# Editing a helical minibinder against ribosomal protein bS16

A tyrosine on a β-strand marked this binding site, its ring forming a nonpolar patch with a leucine and a second tyrosine beside a largely polar helix. The target was bS16, a protein of the bacterial small ribosomal subunit, here from the Terrabacteria group, and the binder was a 64-residue helical miniprotein. Every structure and every effect on binding described here was computed, with designs compared by an interface score and none tested by experiment.

Target sequence: MAVRIRLKRMGAKKRPFYRIVVADSRSPRDGRFIEEIGYYNPLTDPAEIKINEEKALDWMRKGAQPTESVKQLFKTTGLLEKYKSQKTNTGKNS

Starting binder: SPEEEEREDELMELRVLTAMLLRELRRAGMTPEEMVAKVRGMRGLRESERKFQIVVRLMKRAVQ

A model of the two together, with the target as the first chain:
Amino acid sequence: MAVRIRLKRMGAKKRPFYRIVVADSRSPRDGRFIEEIGYYNPLTDPAEIKINEEKALDWMRKGAQPTESVKQLFKTTGLLEKYKSQKTNTGKNS
Amino acid sequence: SPEEEEREDELMELRVLTAMLLRELRRAGMTPEEMVAKVRGMRGLRESERKFQIVVRLMKRAVQ
């Protein structure tokens, strides 16, 4: 079944904070998740983004699908490019 | 209902995506018109007119 990497909103009203979580796509928003791999704090400038890269890469290799917002976070931090490079090297290892 | 939860999830995701794009595009010094043109060219949004229109609407509200 599909596994997603998605945002989970935390924090107080008007002070959003997002955790980056791996969850079954069928799980309720307020329900369980499999693993937390980072966070996004939009309240700072520049925004604070922390991602456990090893876990994120492992989950994506196993087919986990990041949502568009998570994909943008991965792009901003360079993780998405790292993932694409690893797939290319694996397929062309000589 | 599953359909309502799915729409709410989609809207939350588009709101977060829009906010991130606005931060990056404003740092690049783009005008609102340039921002819309840039968003129109994005592959994930180009394939969904509905999502594209939602993002544009959110961007225009935020720029006010």
């Amino acid at each position: 079944m599909a596994v997603r990497i998605r945002l989970k909103r935390m924090g107080a009203k008007k002070r959003p904070f997002y955790r980056i979580v791996v969850a079954d796509s069928r799980s309720p928003r307020d329900g369980r998740f499999i693993e937390e791999i980072g966070y996004y704090n939009p309240l700072t400038d520049p925004a604070e983004i922390k991602i456990n890269e090893e876990k994120a890469l492992d989950w994506m290799r196993k087919g986990a699908q990041p949502t568009e917002s998570v994909k943008q976070l991965f792009k901003t931090t360079g993780l998405l490019e790292k993932y694409k490079s690893q797939k290319t090297n694996t397929g062309k290892n000589s | 209902s599953p359909e309502e939860e799915e729409r709410e999830d989609e809207l939350m995701e588009l709101r977060v995506l829009t906010a991130m794009l606005l931060r990056e595009l404003r740092r690049a010094g783009m005008t609102p018109e340039e921002m819309v043109a840039k968003v129109r060219g994005m592959r994930g949004l180009r394939e969904s007119e509905r999502k594209f229109q939602i993002v544009v609407r959110l961007m225009k509200r935020a720029v006010q």

In the starting model, the binder engaged the target through its first helix. Binder Val16 rested on that tyrosine, target Tyr40, and on its companions Leu7 and Tyr18. Binder Met20 reached from Tyr40 to Ser69, Gln72 and Leu73 of the target helix, while binder Leu17 lay against Glu68 and Gln72. Among the binder's polar residues, Glu13 hydrogen-bonded to target Thr67 and Ser69, Arg23 to the backbone of Pro42 and Thr44, and Glu24 to Thr76. Salt bridges joined binder Glu8 and Asp9 to target Arg29, and binder Arg27 to target Asp45.

Each candidate was made from, and compared with, the best design up to that point, called the parent.

## 1. D9E

The edit D9E, in the first helix, left predicted affinity about the same. Binder Asp9 had leaned on target Arg29 and paired with its charge. Glutamate, longer by a methylene, still touched Arg29 but formed its salt bridge with target Arg6. One ion pair seemed to have been traded for a comparable one, and the edit was not kept.

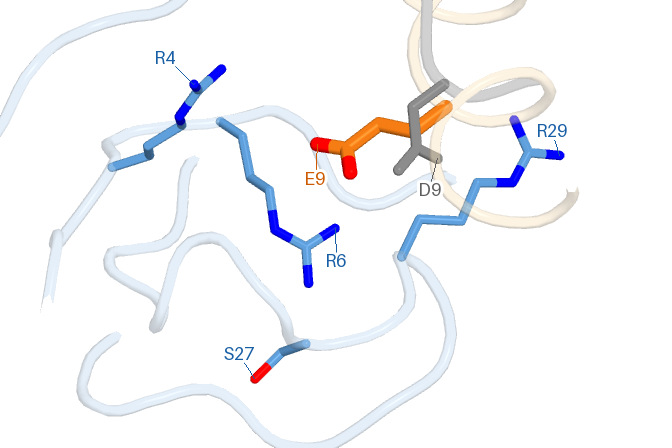
D9E near target Arg4, Arg6 and Arg29, with the old side chain in gray, the new one in orange and target residues in blue. Here and below, any dashes link polar atoms that lie close in one sampled model; only those that persist from model to model count as bonds in the text.

## 2. L17P

L17P, in the middle of the first helix, was predicted to destabilize the complex severely. The leucine had covered target Glu68 and Gln72, whereas the proline variant could not be placed on the target with confidence. Proline lacks the amide hydrogen that a helix needs, so it probably distorted the segment carrying the interface. The parent stayed.

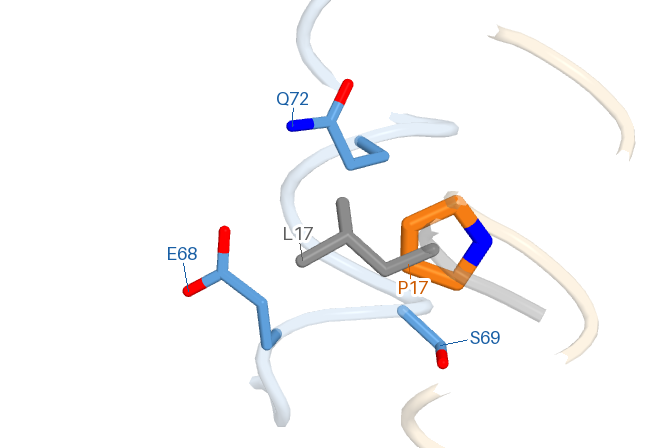
L17P beside target Glu68, Ser69 and Gln72.

## 3. E13Q and V16M

Together, E13Q and V16M made no appreciable difference to the score, although the binder shifted on the target. Binder Gln13 touched target Glu68 and Ser69 without the glutamate's hydrogen bonds to Thr67 and Ser69. Binder Met16 kept Tyr40 but left Leu7 and Tyr18 for Ser69, Gln72 and Leu73.

Elsewhere, binder Leu17 lost target Gln72, and binder Met20 lost Ser69. Binder Asp9 stopped leaning on Arg29 and hydrogen-bonded to Thr67 and the backbone of Glu68 and Ser69. Another carboxylate had thus arrived at the start of the target helix, which may have compensated for the loss of Glu13. Neither edit was carried forward.

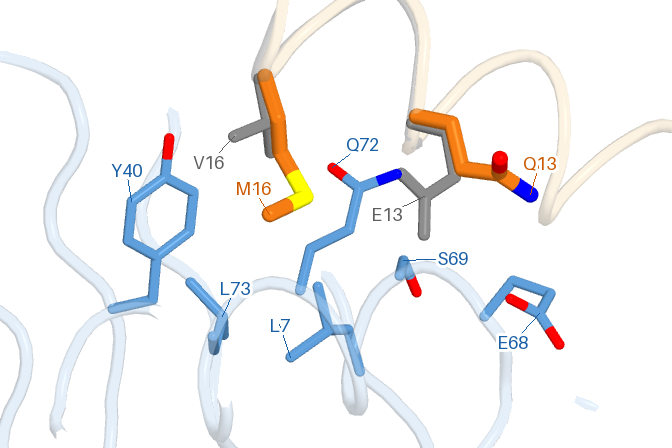
E13Q and V16M, with the old binder laid onto the new pose, among target Leu7, Tyr40, Glu68, Ser69, Gln72 and Leu73.

## 4. R40E

Reversing a charge in the second helix with R40E was expected neither to help nor to hurt. Binder position 40 had no persistent contact with the target as arginine or as glutamate, which probably explained the indifference. Binder Met12 picked up a contact with target Arg29 to no evident benefit, and the parent was retained.

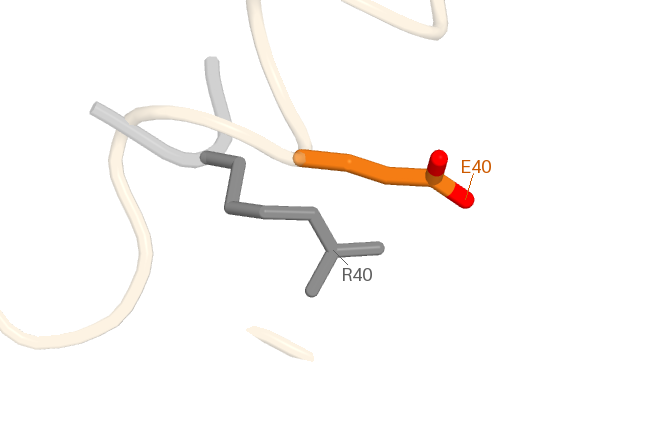
R40E, with the old binder laid onto the new pose and no target residue near enough to be drawn.

## 5. L17E and L21G

The candidate carrying L17E and L21G was far inferior by the score. Binder Leu17 had lain against target Glu68 and Gln72, and Leu21, a turn along, had only grazed Gln72. No reliable binding mode emerged for the variant. A carboxylate next to Glu68 could have been repelled, and glycine could have loosened the helix, but the two effects could not be separated. Both edits were dropped.

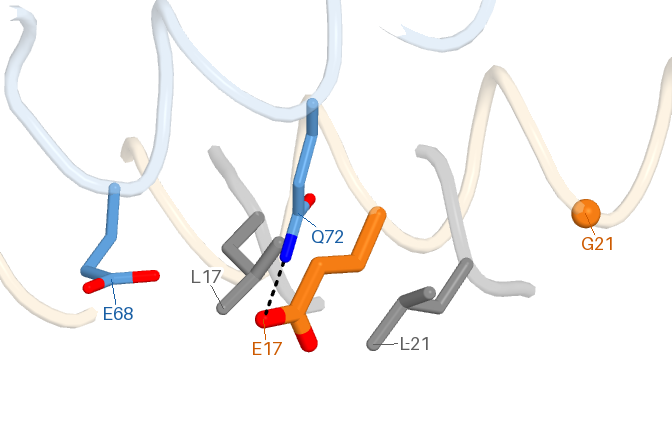
L17E and L21G opposite target Glu68 and Gln72.

## 6. E13L

Predicted affinity was lower with E13L. Binder Glu13 had hydrogen-bonded to target Thr67 and Ser69 where the target helix begins, a setting that generally suits a negative charge. Leucine has similar bulk but no side-chain acceptor, and the variant's position on the target became uncertain. Loss of those polar contacts was the likely cause, and Glu13 stayed.

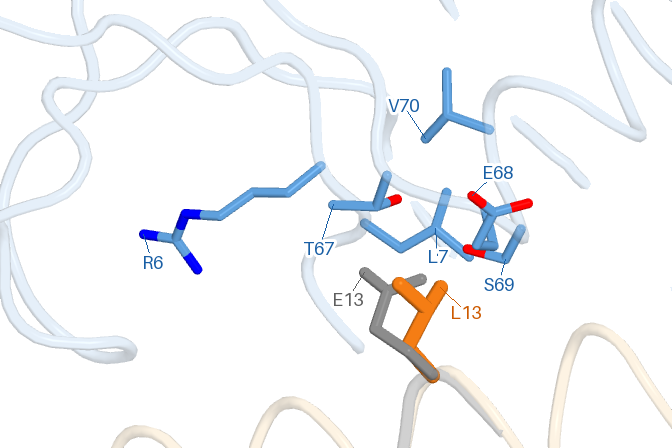
E13L, laid onto the parent's pose, near target Arg6, Leu7, Thr67 and Ser69.

## 7. E13T

E13T was expected to hurt binding badly. Threonine can form hydrogen bonds, but it is probably too short to reach target Thr67 and Ser69 as the glutamate did, and its β-branch is unfavorable in a helix. With no dependable model of the complex, that remained an inference, though polarity alone evidently did not suffice. The edit was discarded.

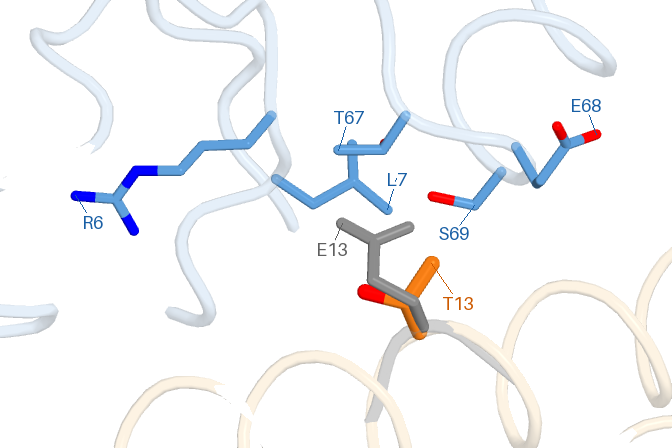
E13T, superimposed on the parent's pose, with target Leu7, Thr67, Glu68 and Ser69.

## 8. E13A and R27E

Pairing E13A with R27E was predicted to destabilize the complex strongly. Alanine removed the group that had bonded to target Thr67 and Ser69, while glutamate at binder position 27 put an acid where arginine had paired with target Asp45. Either change could have done the damage, and the modelled complex was too uncertain to show new contacts. The parent was unchanged.

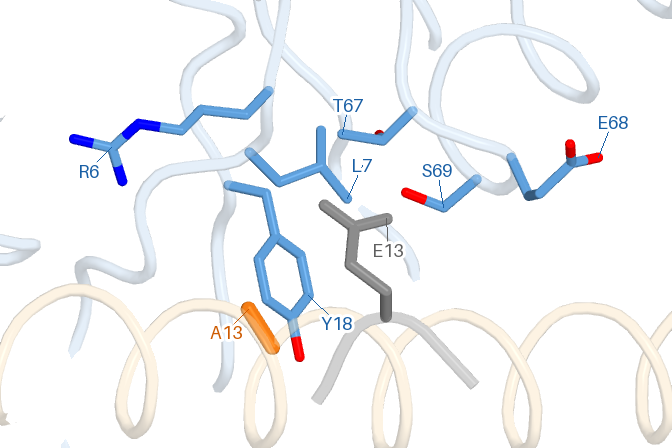
E13A, laid onto the parent's pose, amid target Leu7, Tyr18, Thr67 and Ser69.

## 9. M12W and E13H

With the adjacent edits M12W and E13H, predicted affinity was much lower. Binder Met12 had only brushed target Leu7, while Glu13 had held Thr67 and Ser69. The variant found no convincing seat on the target. The indole may have been too bulky, or histidine a poor substitute for a carboxylate, but neither edit was tested alone. Neither was kept.

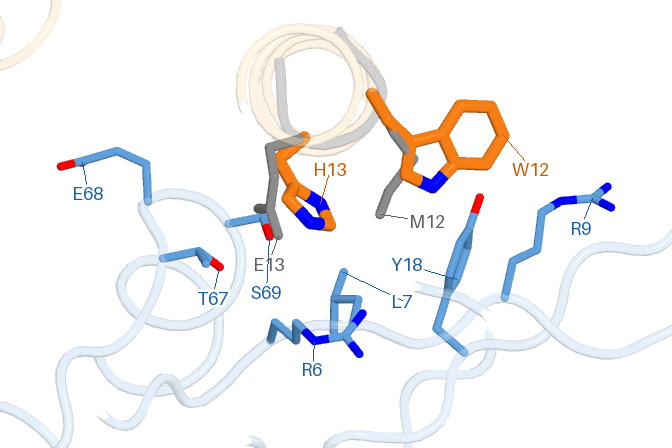
M12W and E13H, overlaid on the parent's pose, near target Leu7, Arg9, Tyr18, Thr67 and Ser69.

## 10. L17T

L17T came out about level with the parent. Binder Thr17 kept the leucine's contact with target Glu68 and touched Ser69 instead of Gln72, while binder Met20 lost its own contact with Ser69. This stretch of the target is fairly polar, which may be why a small, neutral side chain served about as well as leucine. The parent, with Leu17, went forward.

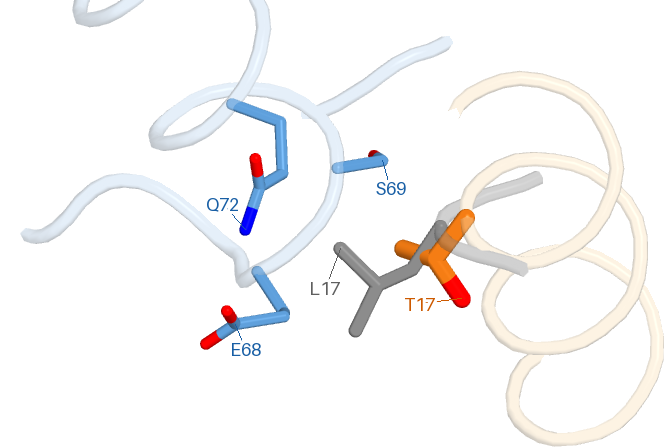
L17T against target Glu68, Ser69 and Gln72.

## 11. E24M and R46F

The combination of E24M, in the first helix, and R46F, in the loop after the second, was far superior by the score. Binder Met24 gave up the glutamate's hydrogen bond to target Thr76 and only skimmed Gln72 and Thr76. Binder Arg46 had made no lasting contact, but Phe46 settled against target Glu68, whose methylenes can offer a ring some nonpolar surface.

The backbone of binder Glu47 also gained a hydrogen bond to Glu68, and binder Leu21 closed onto Gln72. Binder Lys51 came near target Arg4, a potentially repulsive pairing. The gain plausibly came from recruiting the loop into the interface, although this candidate alone could not assign credit. It became the parent, with both edits.

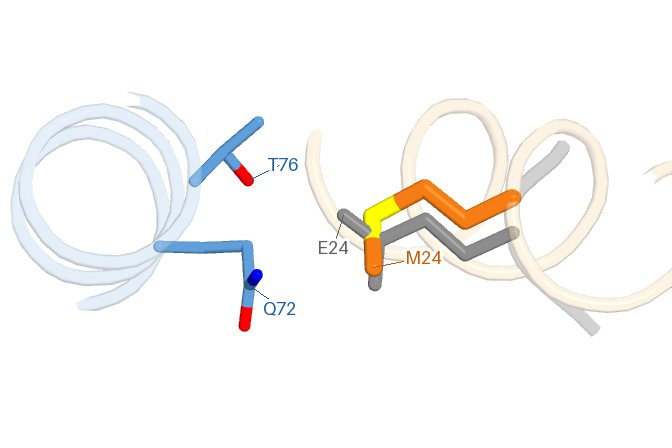
E24M beside target Gln72 and Thr76.

## 12. L45F

L45F, at the end of the second helix, was predicted to stabilize the complex further. In the new parent, binder Leu45 touched target Lys71 and hydrogen-bonded to it through its own backbone. Phe45 preserved both interactions and spread onto Glu68 and Gln72. The broader ring presumably covered more of the aliphatic stems of these long polar side chains. This candidate replaced the parent.

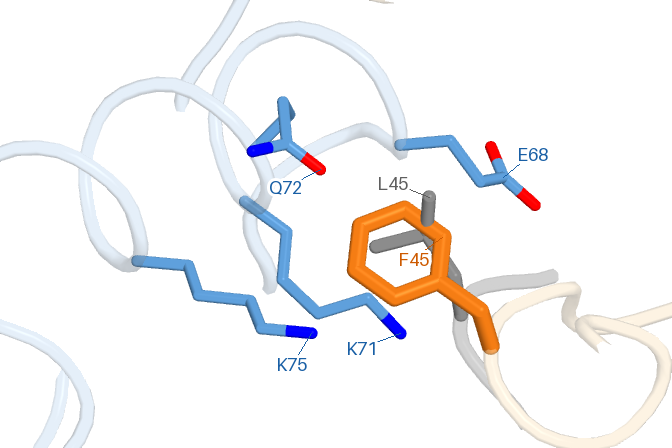
L45F among target Glu68, Lys71, Gln72 and Lys75.

## 13. M20I

M20I, back in the first helix, proved inferior by the score. Binder Ile20 still met target Tyr40, Gln72 and Leu73, but lost the methionine's contact with Ser69. That contact had also disappeared in candidates 3 and 10 without a net cost, so it hardly explained the result alone. A flexible, unbranched chain may simply have fitted better between strand and helix. Met20 was retained.

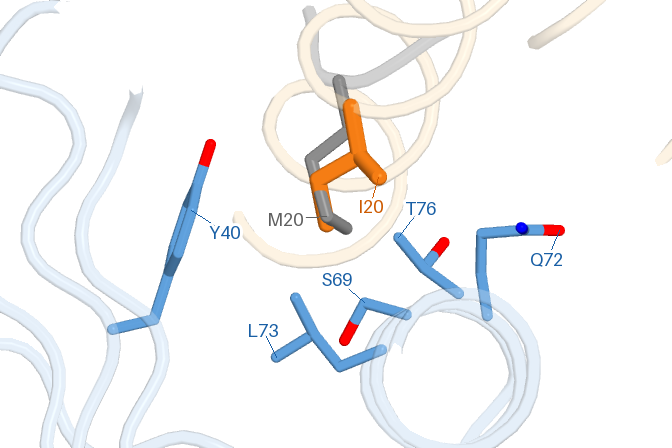
M20I surrounded by target Tyr40, Ser69, Gln72 and Leu73.

## 14. R27K and F45Y

The edits R27K and F45Y were together expected to hurt binding. Binder Lys27 maintained the salt bridge to target Asp45. Binder Tyr45 still lay on Glu68 and Lys71 and made hydrogen bonds to the backbone of Glu68 and Gln72, but the packing against Gln72 and the backbone bond to Lys71 were gone. The hydroxyl may have cost more to desolvate than it repaid, or lysine may have been a poorer partner for Asp45. Both edits were set aside.

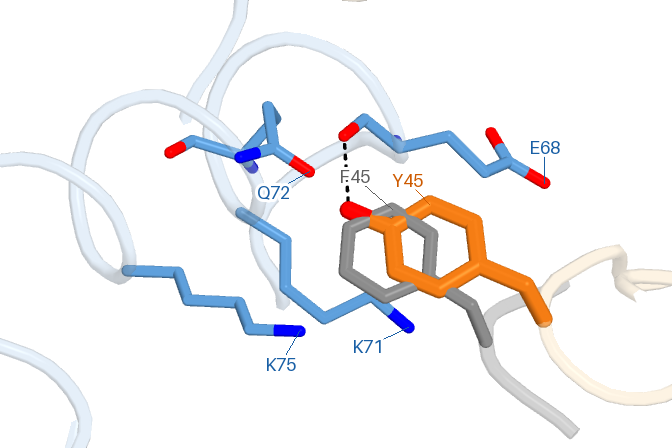
F45Y next to target Glu68, Lys71, Gln72 and Lys75.

## 15. M24E and E33R

Predicted affinity was essentially unchanged by M24E with E33R. The restored binder Glu24 hydrogen-bonded to target Gln72 and Thr76, which methionine had only skimmed. Binder position 33, in the second helix, had no regular target partner with either charge. Unless the two edits offset each other, Met24 was dispensable, which pointed to R46F as the main source of the gain in candidate 11. The parent stood.

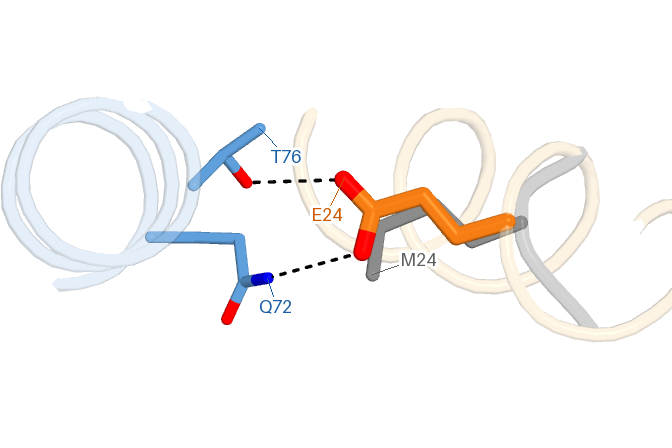
M24E facing target Gln72 and Thr76.

## 16. M12V

M12V, in the first helix, was predicted to destabilize the complex greatly. Binder Met12, marginal in the starting design, lay on both target Leu7 and Tyr18 in this parent. With valine there, no trustworthy arrangement of the complex was obtained. The short, branched side chain probably could not reach that patch and may also have weakened the helix. The edit was rejected.

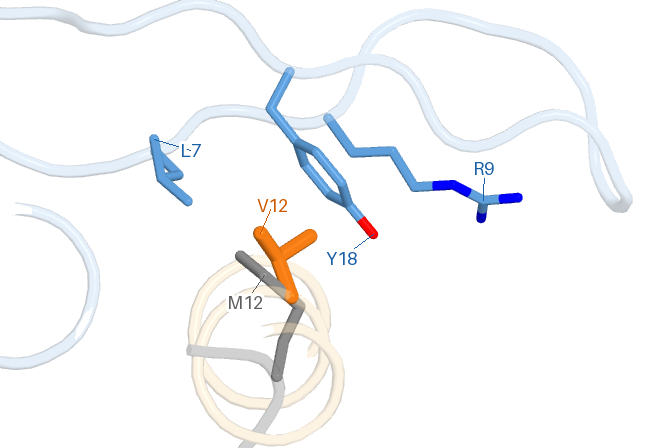
M12V near target Leu7, Arg9 and Tyr18.

## The resulting design

The best design was candidate 12, which carried E24M, L45F and R46F. It was far superior to the starting binder by the score, and its interface was predicted with confidence.

Final binder: SPEEEEREDELMELRVLTAMLLRMLRRAGMTPEEMVAKVRGMRGFFESERKFQIVVRLMKRAVQ

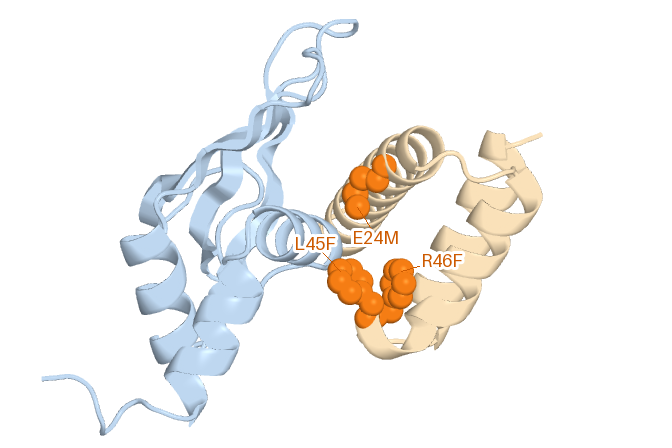
The whole final complex, with the target in pale blue, the binder in pale orange and the side chains that differ from the start as orange spheres.

## What this target wants from a binder

The predictions favored a helix with a nonpolar face, placing binder Met12 and Val16 on target Leu7 and Tyr18, and Val16 and Met20 on target Tyr40. At binder positions 12 and 20, long, flexible methionine was preferred to the β-branched replacements tried. Position 17 accepted leucine or threonine. Beside this face, the models favored a carboxylate at target Thr67 and Ser69, supplied by binder Glu13. The only candidate that lost Glu13 without penalty shifted so that Asp9 bonded there instead.

A second contact area was also favored, with binder Phe45, and probably Phe46, contributing aromatic rings against the target helix around Glu68. At the edge, binder Arg23 bonded to the backbone of target Pro42 and binder Arg27 paired with Asp45, though neither was tested alone. Binder positions 9, 24, 33 and 40 appeared tolerant of the changes tried.

The predictions argued against proline within the binding helix, leucine or threonine in place of Glu13, and β-branched residues at positions 12 and 20. With less certainty, because the edits came in pairs, they also disfavored acids at 17 and 27, glycine at 21, tryptophan at 12, alanine or histidine at 13, and tyrosine at 45.